# Design review: a nanobody against a nuclear transport factor 2 family protein

## The starting design and how it sat

The target was a nuclear transport factor 2 family protein from Mycobacteriales, possibly a single domain of it.

Target sequence: MTLDLRHIASMFYDAVAGGDVPALREVVSSSFAEDAWLRRPESLPGGGVCDGRDHILAFMEKAVGKVPLVVRAIDVNGAGTEAYAHIEITLGETSTSALEWWSYAGGQVVSVKAFYWDTAAMVGAG

Starting nanobody sequence: EVQLVESGGGLVRAGGSLRLSCAASLRTLSFDEFFMGWFRQDPGKEREFVAAIPWSGGFTSYPDSVKGRFTISKDNARNAVYLQMNNLKPEDTAVYYCAVATESTRTGKQKVYWGQGTQVTVSS

Predicted complex (target, then binder):
Amino acid sequence: MTLDLRHIASMFYDAVAGGDVPALREVVSSSFAEDAWLRRPESLPGGGVCDGRDHILAFMEKAVGKVPLVVRAIDVNGAGTEAYAHIEITLGETSTSALEWWSYAGGQVVSVKAFYWDTAAMVGAG
Amino acid sequence: EVQLVESGGGLVRAGGSLRLSCAASLRTLSFDEFFMGWFRQDPGKEREFVAAIPWSGGFTSYPDSVKGRFTISKDNARNAVYLQMNNLKPEDTAVYYCAVATESTRTGKQKVYWGQGTQVTVSS
């Protein structure tokens, strides 16, 4: 059974927001391609590329429950191959909006790119 | 360097429409690897995401509060992004900011550029 991109992204963010490591592990293990990658801005703590599903999972497991996250929108194109998630994250007392661009092919997530709209404030907060 | 110039703000009655424009000096940047967006901010509050469009992509994104009323679009020839705001409500009153989030294809570093803002006021 193959979940569509909207459901995969929703389950991913629900797991992160709820601090639910088992749910996060299930979503990533079942729905991400083995060679999927995640990119966050290099200027952030832990920024850069997580290359591979196992690296993505290891990174996310350390972050779950430490960064409050609210999903404001998940929009998927008509083909179901791309999604844009607009989220708010809080590091310490500073919040910023981020856009996360999901790509999906062959029934699996192939990449997630994060764009943080106020990275200067986030770096200063760290 | 990227400079962003917003225009099109003003005073409008509830139910009315405005079209914001944001012209970018993006001559030295790749247009294929960045997002443009609109944010708004009430006094004393954090900036709120309003709309985004990838420069290379074909679809757009909005929060529920404006979905169906606001439309972002782009014009590659003019290096511009627009926000069409329909059926405006008093709660849409805010300073509206254009933003560009870029990513270096060589290093993966991101940089965000902001305009100076344009006031939109929606009266009852």

Numbering runs sequentially along each chain, without an antibody scheme. All structures and binding changes here were computed, and none was measured experimentally.

The 124-residue nanobody sat mainly against the target's strands. F35 in CDR1 lay on target Y84, L99, W101, F115 and W117, while E33 formed a salt bridge with target K113. In CDR2, P54 and F59 met target Y84, and F59 extended over target D75 to N77, E82 and A83. Nearby, binder S61, Y62 and K67 made polar contacts with target D75.

CDR3 covered target F115 and W117, with its E103 paired to target R39. Framework residues F39 and F49 rested on target W117 and H86, respectively. Each design was made from, and compared with, the best so far, called the incumbent.

## CDR2 and CDR3 on the aromatic surface

P54S/A101L/Q110E ranked worse than the starting design. The variant could not be placed confidently, leaving only the old contacts as a guide. Binder P54 had rested on target Y84, A101 on target F115 and W117, and Q110 had hydrogen-bonded to the backbone of target A114 and Y116. Leucine may have crowded the aromatic rings, but the other edits could equally have been responsible.

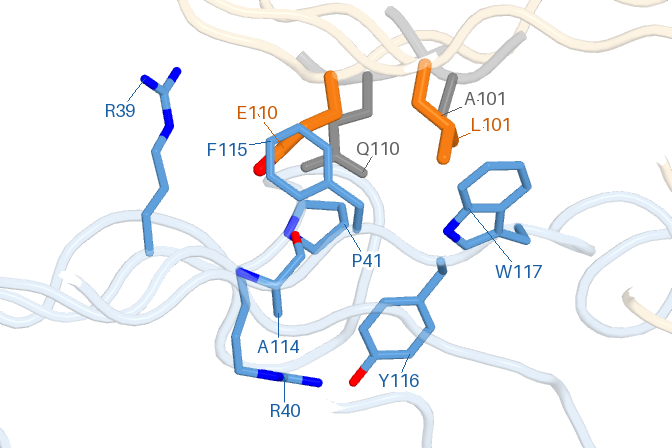
Q110E and A101L near target P41 and A114 to W117, with old side chains in gray, new ones in orange and target residues in blue. Here and below, any dashes link polar atoms that lie close in one sampled model; the text follows the consensus of the predictions, so the two can differ.

With P54S/F59P/Q110S, predicted binding was far weaker, and no reliable pose emerged. Proline at binder position 59 removed the broad ring that had covered the patch around target Y84. It also lacks a backbone NH and restricts the chain, so both packing and CDR2 shape may have suffered.

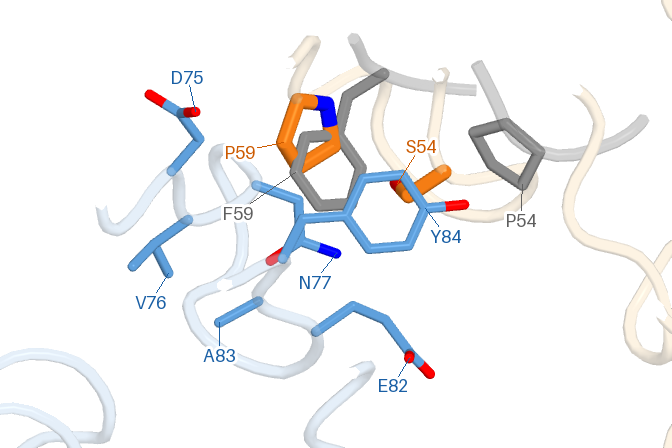
F59P and P54S beside target D75, N77, E82 and Y84.

Predicted affinity decreased for F59V/T60H/S61W. Binder V59 only grazed target N77 and E82, while H60, like the threonine before it, scarcely reached target D75. W61 still lay against target D75 and Y84 but lost the serine's hydrogen bond to D75. Added bulk at 61 apparently did not make up for the missing ring and hydroxyl.

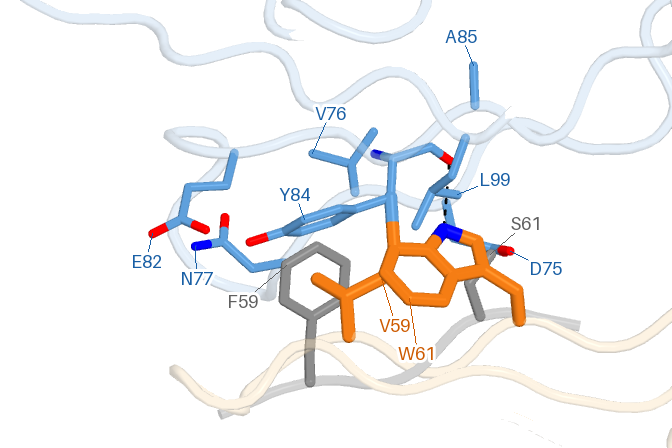
F59V and S61W with target D75, N77, E82 and Y84.

## CDR1 and its neighbours

E33H/K109H/V112L gave weaker predicted binding. Binder H33 kept a hydrogen bond to target K113 in place of the salt bridge, plausibly a poorer match for a positive lysine. In CDR3, position 109 stayed marginal to target E42. L112 still met target W117, but binder A99 lost its contact with that ring.

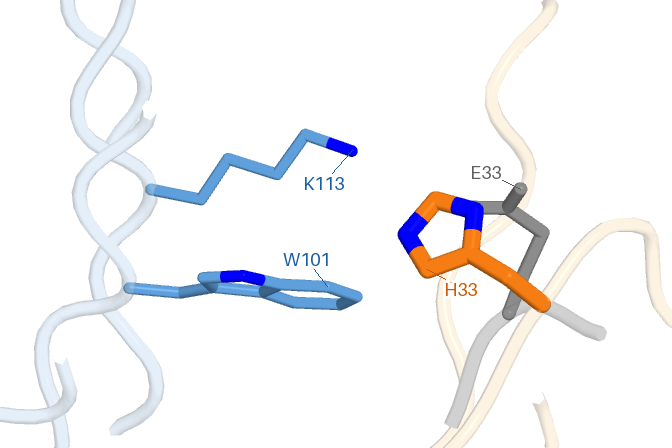
E33H next to target K113 and W101.

E33W/F35W/F59Y ranked far worse. Its pose was too uncertain to interpret. The edits removed the charge facing target K113 and enlarged both phenylalanines on either side of target Y84. Those sites may have had little spare room, although no edit was tested alone.

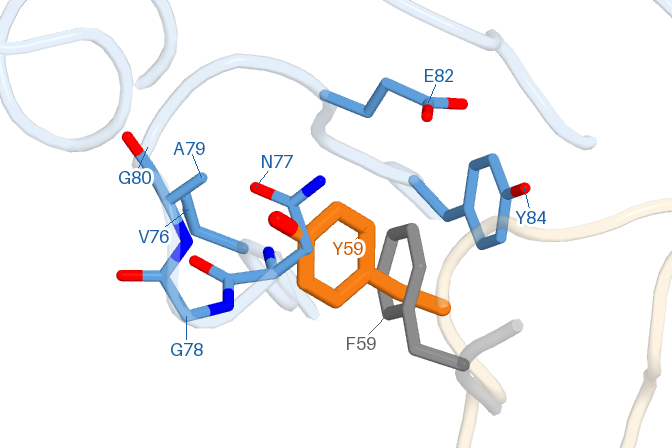
F59Y, laid onto the earlier design's pose, near target N77, E82 and Y84.

## The edges of the site and the Y84 patch

For T60A/Q110S, predicted affinity increased, and this design became the incumbent. Binder A60 gave up a marginal contact with target D75. S110 stayed on target P41 but lost the glutamine's packing on target F115 and its hydrogen bonds to the target backbone.

The gains lay elsewhere. Binder E33 now touched target F115, F59 made a backbone hydrogen bond to target Y84, and framework W114 bonded to the backbone of target W117. The smaller side chains may have let the surfaces settle together. Q110S had also appeared in a much poorer design, so it was no guarantee of improvement.

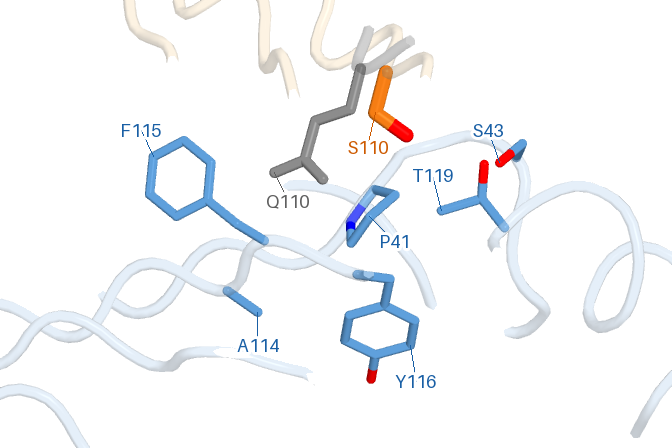
Q110S beside target P41, A114, F115 and Y116.

F34Y/P54S/S110G made predicted binding much weaker than the incumbent's. Binder P54 had lain on target Y84 and W101, whereas serine only brushed Y84. Y34 lost a faint contact with target F115, and G110 left target P41. Binder E33 also lost target K113 and F115, although binder W114 gained packing on target W117. Replacing a rigid, nonpolar proline may have loosened the fit beyond its own position.

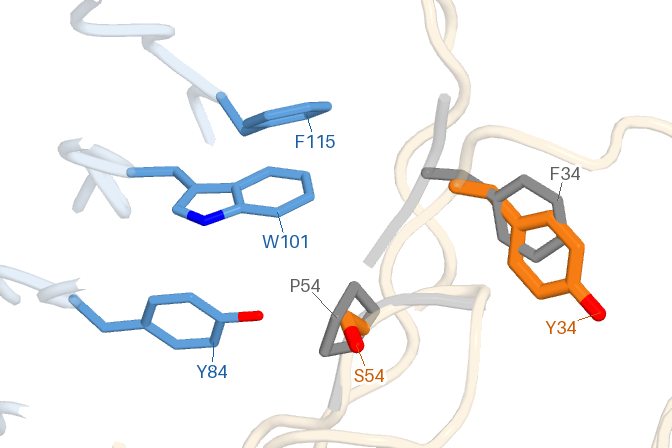
P54S and F34Y with target Y84, W101 and F115.

F59E/G108D ranked far below the incumbent. No dependable pose was found. Glutamate replaced a ring lying near target D75 and E82, while aspartate replaced a CDR3 glycine whose backbone had bonded to that of target E42. Both put negative charge near acidic target residues, making repulsion a reasonable guess.

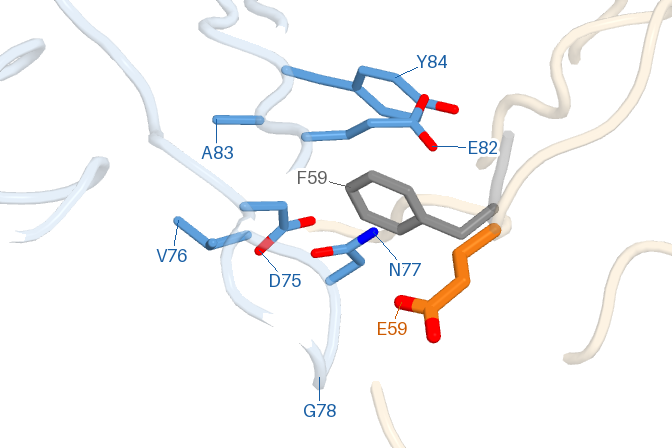
F59E, laid onto the earlier design's pose, among target D75, E82 and Y84.

## CDR3 from W117 to P41

A99P/K109E/V112P strengthened predicted binding and became the incumbent, with T60A/Q110S carried forward. Binder P99 kept the contact with target W117, while P112 left that ring and just reached target D118. E109 had no lasting contact, where lysine had grazed target E42.

The pose shifted. Binder A52 gained packing on target W117, A101 gained it on target F115, and T102 formed a backbone-to-backbone hydrogen bond with target Y116. Binder S110 left target P41. The prolines may have stiffened the base of CDR3 in a favorable shape, but their effect was not separated from that of K109E.

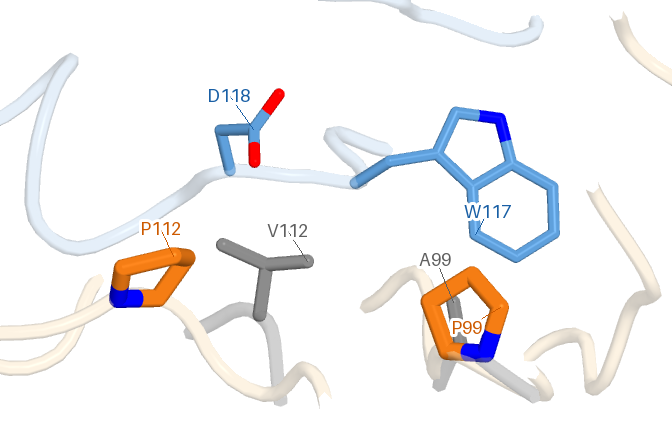
V112P and A99P at target W117 and D118, with the old binder laid onto the new pose.

Predicted affinity fell sharply with T105R/R106S/T107A. The model could not settle on a pose. Binder T105 had packed against target P41, R106 had no regular partner, and T107 had only skimmed target V123. Such light contacts do not readily explain so large a loss.

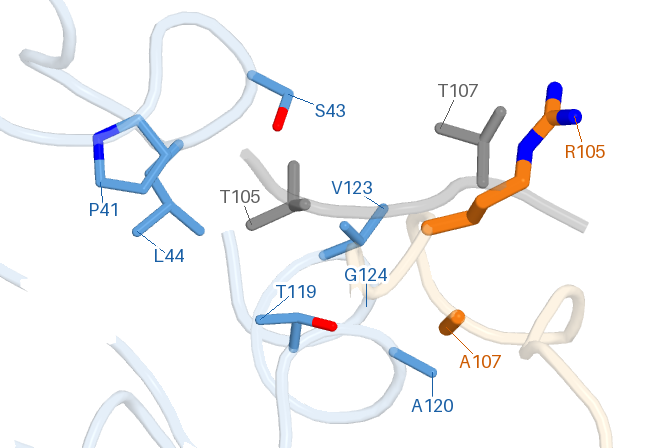
T105R and T107A, laid onto the earlier design's pose, near target P41 and V123.

A101S/E103M also ranked far worse, again without a trustworthy pose. Binder A101 had nestled against target F115, Y116 and W117, a setting that probably suits a methyl group better than a hydroxyl. Methionine could not reproduce binder E103's salt bridge with target R39.

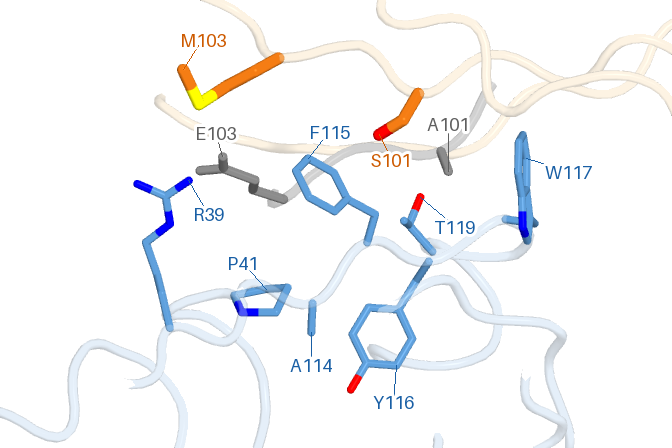
E103M and A101S, laid onto the earlier design's pose, with target R39 and F115 to W117.

For A101E/E103M/S104D, predicted binding was far weaker. Placement was again uncertain. This design removed the same salt bridge, put a charge at the aromatic contact, and added another where binder S104 had grazed target P41. E103M was common to both designs, which made it suspect, but position 101 changed each time too.

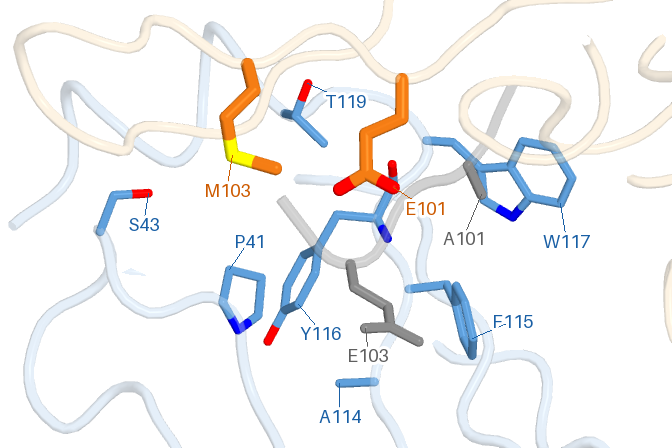
E103M and A101E, laid onto the earlier design's pose, near target P41 and F115 to W117.

## The central contacts from Y84 to F115

P54T/F59V brought a large decrease in predicted affinity. There was no confident structure to inspect. The edits replaced the binder proline on target Y84 and W101 and the phenylalanine on the adjacent patch. Short, branched side chains probably reproduced neither the proline's constraint nor the ring's reach.

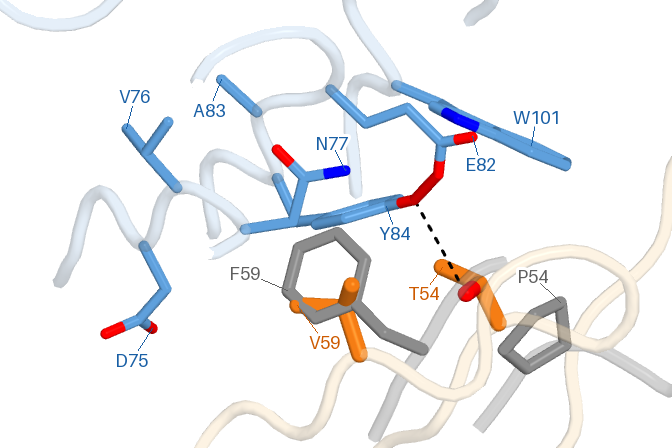
F59V and P54T around target D75, E82, Y84 and W101.

P54V/A101I ranked much worse than the incumbent. Binder V54 kept target Y84 but lost target W101, while I101 retained the alanine's partners. The pose moved, separating binder E33 from target K113 and F115, and binder F35 from target W117. Binder E103 picked up target K113 and S110 reached target F115, evidently without compensating. Isoleucine may have wedged the surfaces apart, though P54V could also have caused the shift.

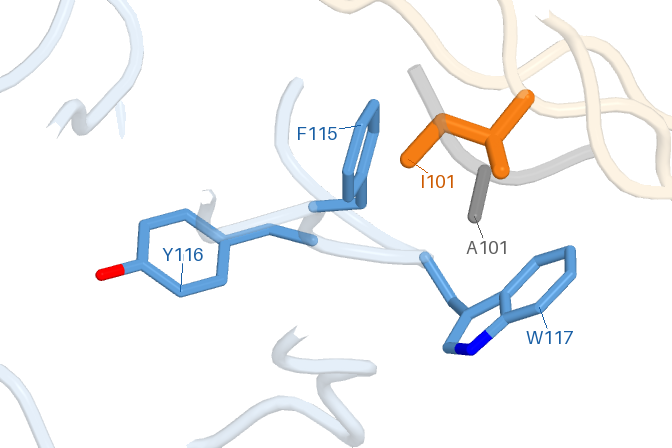
A101I against target F115, Y116 and W117.

With E33Y/F35Y, predicted binding weakened greatly. No convincing pose was obtained. In the incumbent, binder E33 bridged both target R39 and K113, which neutral tyrosine could not do. The hydroxyl added at binder position 35 may also have been unwelcome in its largely nonpolar pocket.

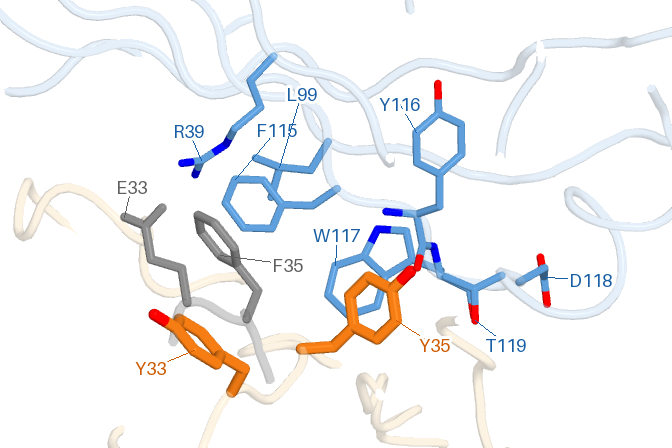
F35Y and E33Y, laid onto the earlier design's pose, near target R39, L99, F115 and W117.

F35L/S56G/R106K decreased predicted affinity. Binder L35 held on to target L99, F115 and W117 but no longer reached target Y84 or W101. G56 lost a slight contact with target W101, and position 106 remained without a steady partner. Incomplete filling of the pocket was the likeliest explanation.

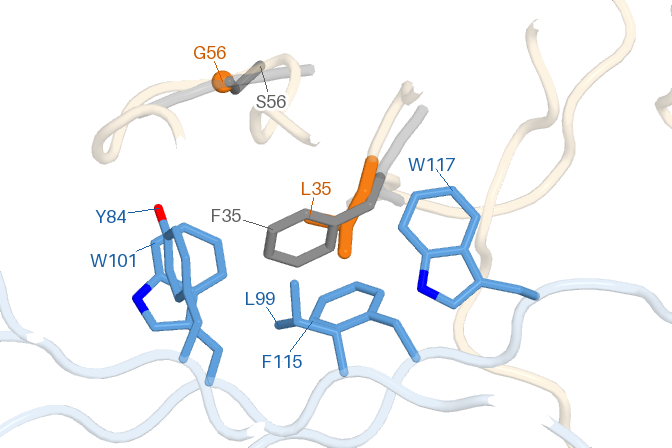
F35L and S56G with target Y84, L99, W101, F115 and W117.

## What this target wants from a binder

The best design carried T60A/A99P/K109E/Q110S/V112P. It ranked far better than the start and had a confidently predicted interface.

Final nanobody sequence: EVQLVESGGGLVRAGGSLRLSCAASLRTLSFDEFFMGWFRQDPGKEREFVAAIPWSGGFASYPDSVKGRFTISKDNARNAVYLQMNNLKPEDTAVYYCPVATESTRTGESKPYWGQGTQVTVSS

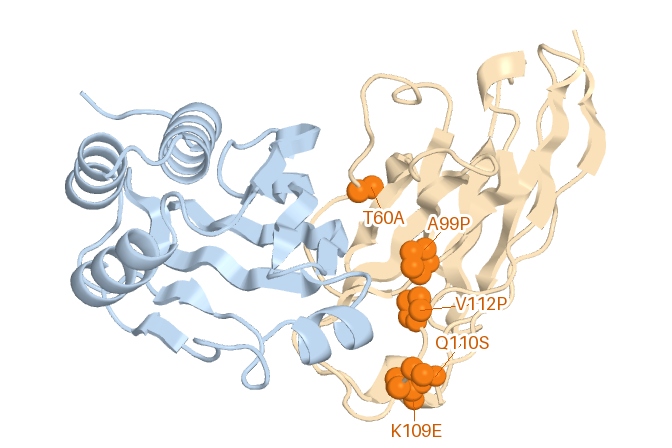
The whole final complex, with the target in pale blue, the binder in pale orange and side chains that differ from the start as orange spheres.

The predictions favored close, mostly nonpolar packing on target Y84, L99, W101, F115 and W117. On the binder, that meant phenylalanine at 35 and 59, proline at 54 and alanine at 101, supported by F39, A52 and P99 around target W117.

Around this core, the favored design kept glutamates at binder 33 and 103, facing target R39 and, for E33, K113. Binder S61, the Y62 backbone and K67 held target D75, while framework E46 and R47 paired with target R72 and D118. Binder T102 and W114 bonded to the backbone of target Y116 and W117.

Gains came with smaller side chains at binder 60 and 110, and with prolines at the base of CDR3 alongside K109E. Because edits always came in groups, these preferences remain inferences. The predictions argued against resizing the central phenylalanines, replacing P54, adding bulk or polarity at 101, neutralizing the glutamates at 33 and 103, or placing acidic side chains near target D75 and E82.